Sequence variants of a minibinder against a CENP-V/GFA domain-containing protein

The target was a CENP-V/GFA domain-containing protein from Alphaproteobacteria.

Target sequence: MALRSLWVIVEGEFITRIITMDLTGGCACAAIRYQISVAGGEVADYCHCRQCQLVSGAPVSAWVQVKPERFRLTRGVAKAYQSSADATRWFCETCGSQLYMTDAAAKSVGVTLATLDLPYIMPPTVHGWYSERIDWFTLADDLPRYLHSPPYDE

Starting minibinder sequence: SDWLSPKTVREKMEKARRIVRAVREGKPVPRRELEEAFFFLLRTLRREEDEDLKAEIIELLEVIGEKLAE

Folding the sequences together gives this model.
């Protein structure tokens, strides 16, 4: 189970608490493990883009976006594939699992949702890059479908 | 989206209250239900402005979090 962190900031009128939930994950062979810390505002999405299709071999991928300070490796080191000028996809060189993507321009870490130990905690809420979806593949939800990047974390 | 109707929020809050009640009574609660309630409460706390409801949510989080840590 994820550890919960509590920071209490006392201001003259109110007590502000920062409560987080730690979520763990890793690759299929367990050589690489990671942790993210979520506070409840993080966005999970489906990505239909062509690069996600090629890298995973699946018609769609799912991601959880976190700030870099909320992500850490807890075992092993992932191998880099620089997929664009600002984006690097990190994978396990032993078993091939795609684990996370770092984006220097957005200052974010995208974790592959299905590599979380509890993938059901944060279901996707939007579809991104829907303009690149494979036309025989559809999902029956009513979530917003963005032709390109969806809005992320505010 | 992460937007929930007021009715859905009320239903999930009542479920979280029932889960905490069951935990306090020593009744078994499936671990997945504890985990889902915990994240729902985190998300709701972030959005909630009513100080009394925020205090309740924090109390529910503490009970569920302690149970999950066992």
């Amino acid at each position: 189970m994820a550890l919960r962190s509590l920071w209490v900031i006392v201001e003259g009128e109110f007590i502000t608490r920062i409560i987080t939930m730690d979520l763990t994950g890793g690759c299929a062979c367990a050589a690489i493990r990671y942790q993210i810390s979520v506070a409840g505002g993080e966005v999970a999405d489906y990505c239909h883009c062509r690069q996600c299709q090629l890298v995973s071999g699946a018609p769609v991928s799912a991601w959880v976006q976190v700030k870099p300070e909320r992500f850490r490796l807890t075992r092993g080191v992932a191998k880099a594939y620089q997929s664009s000028a600002d984006a690097t996809r990190w994978f396990c060189e032993t078993c091939g699992s795609q684990l996370y993507m770092t984006d220097a321009a957005a200052k974010s870490v995208g974790v592959t949702l299905a590599t979380l130990d509890l993938p059901y905690i944060m279901p996707p809420t939007v579809h991104g890059w829907y303009s690149e979806r494979i036309d025989w593949f559809t999902l029956a939800d009513d979530l917003p479908r963005y032709l390109h990047s969806p809005p992320y974390d505010e | 989206s992460d937007w929930l109707s007021p009715k859905t929020v009320r239903e999930k809050m009542e479920k979280a209250r029932r889960i905490v009640r069951a935990v306090r009574e020593g009744k078994p609660v499936p671990r997945r239900e504890l985990e889902e309630a915990f994240f729902f409460l985190l998300r709701t706390l972030r959005r909630e402005e009513d100080e009394d409801l925020k205090a309740e949510i924090i109390e529910l989080l503490e009970v569920i979090g302690e149970k999950l840590a066992e």

All structures and binding outcomes described here were predicted computationally, and none was measured.

1. The first variant changed I to V at position 58, in helix 3 of the binder. The starting design could not be placed reliably on the target, so its contacts were unknown. The mutation was predicted to be neutral. Removing one methylene group left the placement uncertain, and the starting design was retained.

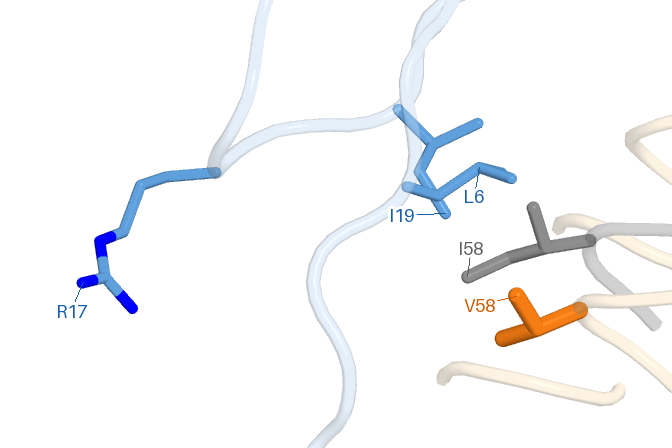
I to V at binder position 58, with the old side chain in gray, the new one in orange and target L6, R17 and I19 in blue. Dashes in these pictures mark polar contacts in a single prediction; the text counts only contacts that most of the models share.

2. This variant combined L to I at position 42 and R to D at position 46, in helix 2, with L to Y at position 68, in helix 3. Introducing them brought a decline in predicted binding, and they were dropped. No binding mode was resolved, and the effects of altered branching, charge reversal and an added aromatic ring could not be separated.

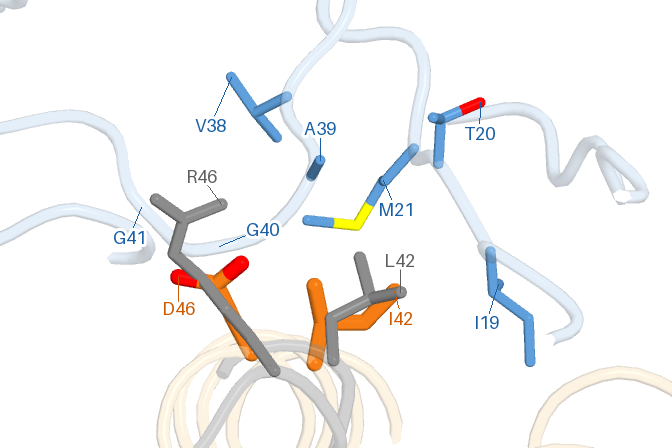
L to I at binder position 42 and R to D at position 46, with target I19, T20, M21 and V38 to G41.

3. The starting design was modified by D to N at position 2, in the N-terminal loop, R to V at position 31, in helix 2, and E to H at position 51, in helix 3. Its computed affinity held steady. Replacing these charged residues produced no dependable interface, and the set was not kept.

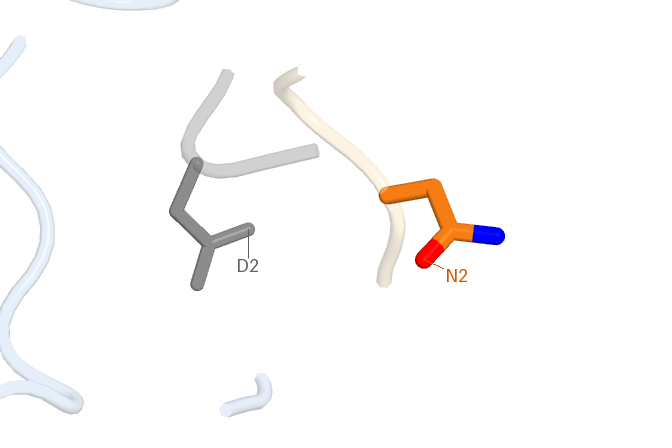
D to N at binder position 2, with the old binder superimposed on the new pose.

4. E to L at position 35 and R to T at position 43, in helix 2, were combined with E to F at position 51, in helix 3. According to the prediction, the binder held the target no better or worse, and the mutations were set aside. This variant did adopt a defined position. L35 lay against the hydrophobic target residues M1, M21 and I121, while T43 touched target G40 and G41 and hydrogen-bonded to the latter's backbone. F51 made no consistent contact. Plausible contacts alone were thus no guarantee of a predicted gain.

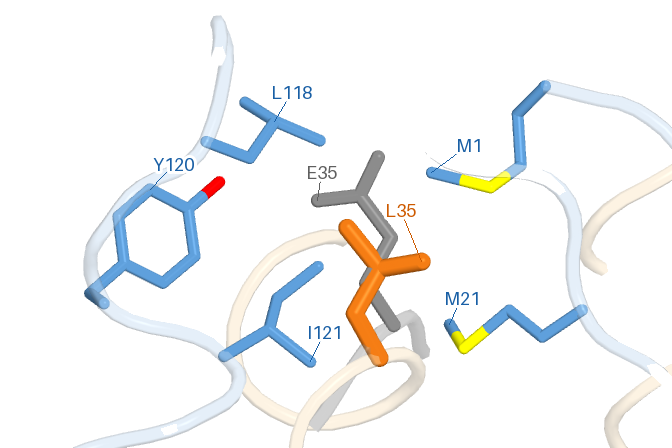
E to L at binder position 35, with target M1, M21, L118, Y120 and I121.

5. The next mutation was F to D at position 38, in helix 2 of the starting design. Its expected effect on affinity was detrimental, and F38 was kept. No reliable contacts were available to explain this, although a short carboxylate would presumably be harder to bury than an aromatic ring.

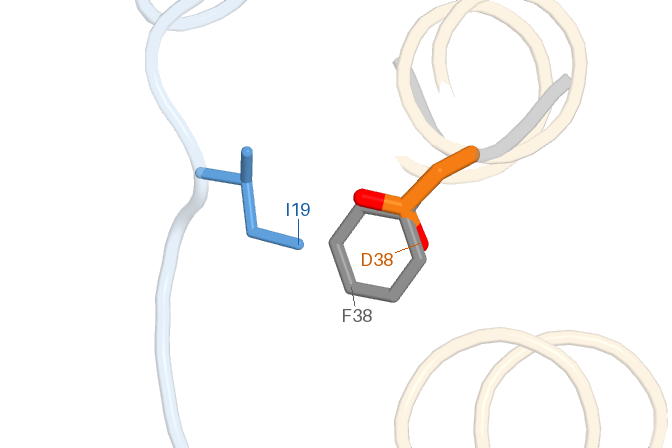
F to D at binder position 38, with target I19 and the old binder superimposed on the new pose.

6. L to F at position 45, also in helix 2, was modelled as a probably neutral change. The larger hydrophobic side chain left the binder's orientation unresolved and was not carried forward.

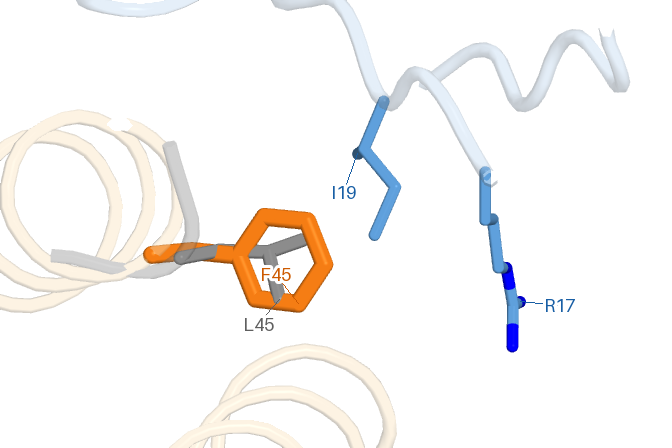
L to F at binder position 45, with target R17 and I19.

7. Introducing L to V at position 42, in helix 2, led to a decline in predicted binding, and leucine was retained. The complex remained ill-defined. Both variants with a beta-branched residue here had fared worse, possibly because leucine's shape or greater helix propensity suited the site, but only this variant isolated the position.

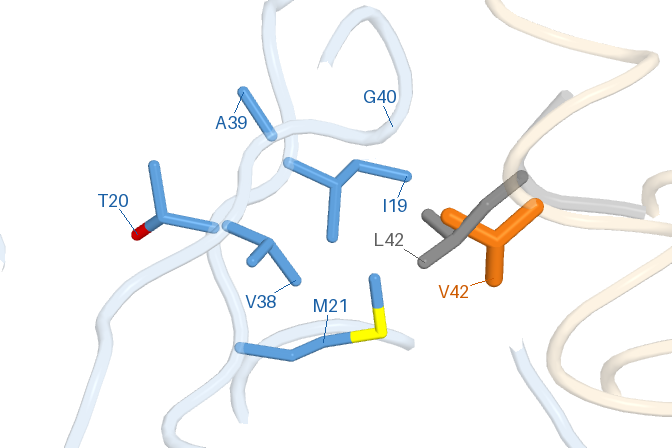
L to V at binder position 42, with target I19, T20, M21, V38, A39 and G40.

8. The starting design was modified by F to M at position 39, in helix 2. Its predicted affinity rose sharply, and this variant became the best design so far. The binder now took up a defined position, with M39 nestled against target M21, L23, V38 and I121. A flexible, unbranched methionine probably conformed to this hydrophobic patch more readily than a rigid phenyl ring.

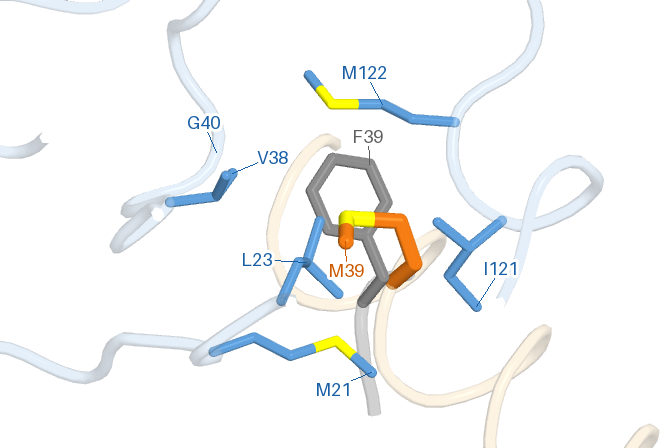
F to M at binder position 39, with target M21, L23, V38, G40, I121 and M122.

9. S to Y at position 1 was made in the M39 design, where this loop serine had no persistent target contact. According to the prediction, binding was about the same, and serine was kept. The tyrosine found no lasting partner either. Elsewhere, the salt bridge from binder E62 to target R17 disappeared without an evident net cost.

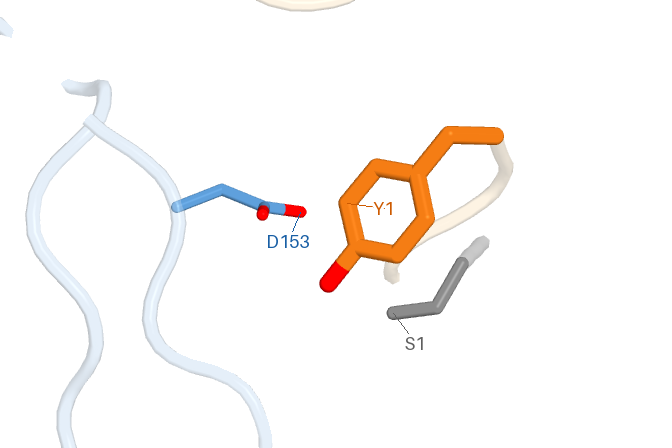
S to Y at binder position 1, with target D153.

10. This variant combined R to D at position 47, in helix 2, with E to Q at position 62 and L to K at position 68, in helix 3. R47 had hydrogen-bonded to the backbone of target G40, E62 had formed a salt bridge with target R17, and L68 had rested on target M1. The computed effect on affinity was detrimental, and the set was rejected. D47 had no stable contact, while Q62 and K68 only grazed target R17 and M21, respectively. Binder E35 gained packing with target M21, but R43 lost its hydrogen bond to the target P123 backbone and R46 lost its packing with target G40. Any of these losses could have contributed.

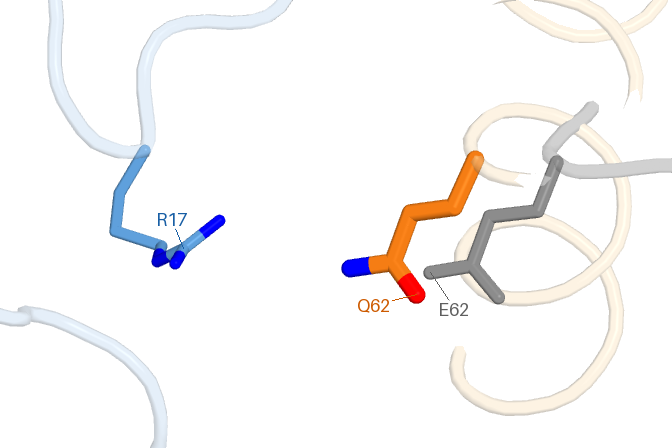
E to Q at binder position 62, with target R17.

11. M to S at position 39 replaced the helix 2 residue that contacted target M21, L23, V38 and I121. The variant was predicted to be a far worse binder, and methionine was retained. The binder could no longer be positioned with confidence. Serine was probably too small and polar for the patch, and the earlier result with phenylalanine suggested that shape mattered as well as hydrophobicity.

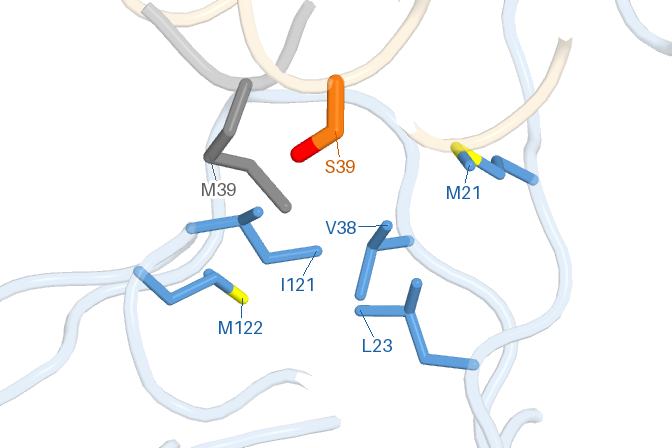
M to S at binder position 39, with target M21, L23, V38, I121 and M122.

12. D to N at position 2 was made alone in the M39 design, where this loop aspartate had no consistent target contact. It gave an improvement in predicted binding and was carried forward. N2 hydrogen-bonded through its backbone to target T125, and also to target E154 and the backbone of target P151. The amide likely helped by supplying a hydrogen-bond donor and removing a negative charge near the target's acidic C-terminus. In variant 3, the accompanying mutations or the lack of a settled interface may have hidden this benefit.

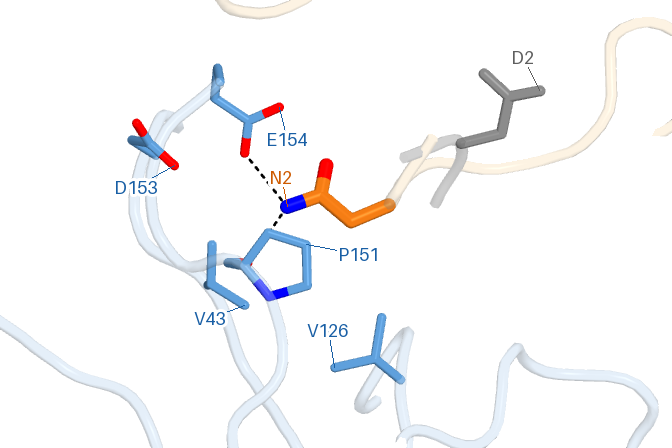
D to N at binder position 2, with target V43, V126, P151, D153 and E154 and the old binder superimposed on the new pose.

13. The best design so far, now carrying N2 and M39, was modified by R to N at position 47. This helix 2 arginine had hydrogen-bonded to the backbone of target G40, G41 and E42, lain against G41 and formed a salt bridge with target E154. Modelled affinity fell, and arginine was kept. N47 maintained no target contact, probably because it lacked the reach and charge to engage this loop and the nearby carboxylate.

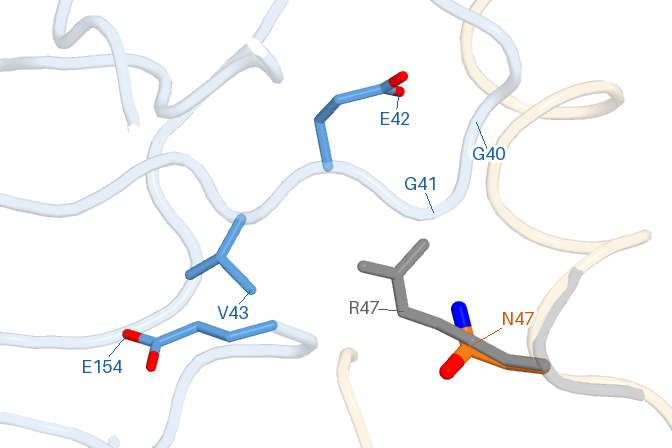
R to N at binder position 47, with target G40, G41, E42, V43 and E154.

14. E to Y at position 36 altered a helix 2 residue that leaned on target Y120. According to the prediction, it made the binder worse at holding the target, and it was dropped. Y36 still lay against target Y120, so the contacts did not explain the decline.

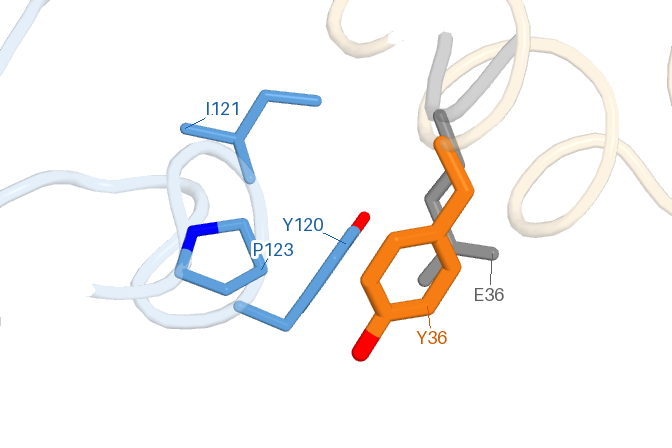
E to Y at binder position 36, with target Y120, I121 and P123.

15. R to I at position 47 again replaced the arginine that engaged target G40 to E42 and E154. The expected effect on affinity was detrimental, and R47 remained. Like asparagine, isoleucine made no sustained contact. Its short hydrocarbon side chain could neither donate hydrogen bonds nor pair with a carboxylate, which likely accounted for the loss.

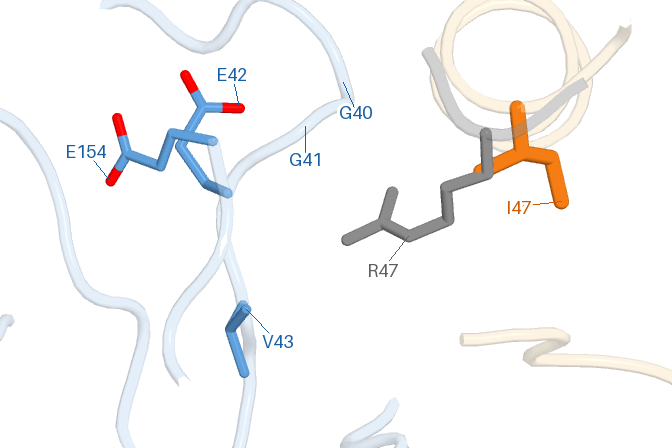
R to I at binder position 47, with target G40, G41, E42, V43 and E154.

16. I to V at position 58 was made in the design carrying N2 and M39, where this helix 3 isoleucine only brushed target R17. The variant was predicted to be a better binder and became the best design so far. V58 made marginal contact with target W7 and R17, too little to explain the gain. The same mutation had been neutral in variant 1, so its effect apparently depended on the rest of the binder.

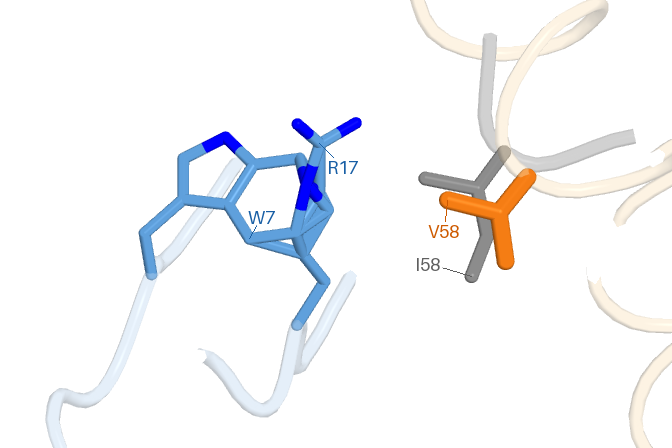
I to V at binder position 58, with target W7 and R17.

17. This variant added E to R at position 11, in helix 1, R to V at position 46, in helix 2, and G to S at position 65, in helix 3. E11 had no regular target partner, R46 had hydrogen-bonded to the target A39 backbone and lain along target G40 and G41, and G65 had grazed target L3. Introducing the three improved predicted binding, and all were kept. V46 retained only the packing with target G40, R11 had no regular partner, and S65 still grazed target L3. The contacts offered no clear explanation, and no single mutation could be credited.

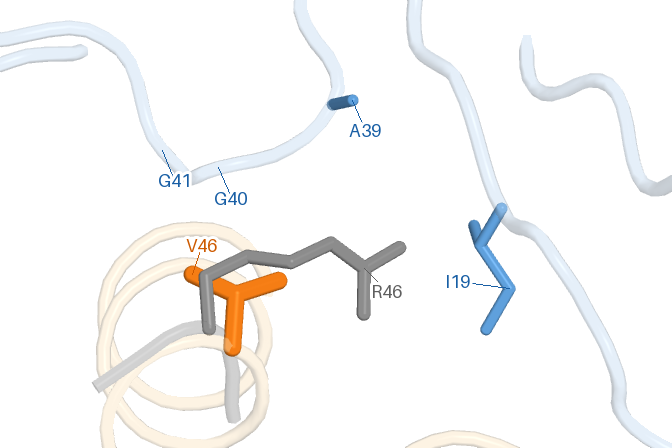
R to V at binder position 46, with target I19, A39, G40 and G41.

Variant 17 was the best design overall, differing from the start by N2, R11, M39, V46, V58 and S65. It had a confidently modelled interface and was predicted to bind far better than the starting design.

Final sequence: SNWLSPKTVRRKMEKARRIVRAVREGKPVPRRELEEAFMFLLRTLVREEDEDLKAEIVELLEVISEKLAE

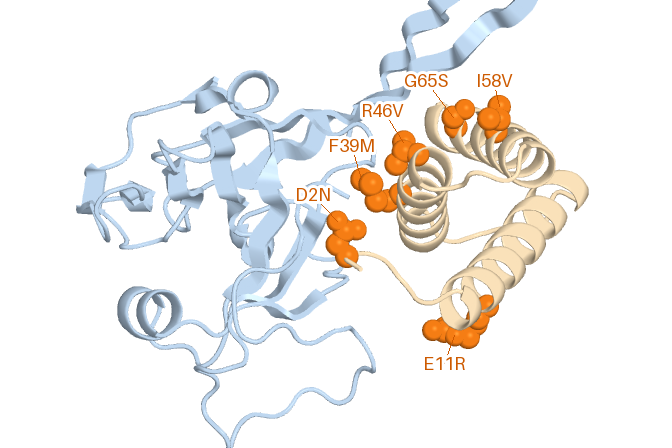
The final complex, with the target in pale blue, the binder in pale orange and side chains that differ from the start as orange spheres.

Overall, the predictions favored a binder that laid the hydrophobic face of helix 2 on the target surface around I19, M21, L23, V38 and I121. The strongest preference was for flexible, nonpolar methionine at binder position 39. Beside it, the aromatic F38 covered target L3, I19 and M21, and L42 met target I19, A39 and G40. Position 47 favored a long, cationic hydrogen-bond donor, with arginine reaching the backbone of target G40 to E42. Position 2 favored a neutral amide, with asparagine linking the binder's N-terminal loop to target T125, P151 and E154.

Further modelled contacts surrounded these positions, although most were not tested individually. Binder W3 and L4 rested on target T125, binder R32, E35 and E36 engaged target Y120, R43 hydrogen-bonded to the target P123 backbone, and E62 paired with target R17. Once the interface was established, the predictions also favored V58 and, as a group, R11, V46 and S65. They disfavored phenylalanine or serine at binder position 39, aspartate at 2 or 38, valine at 42, tyrosine at 36, and shorter, uncharged side chains at 47.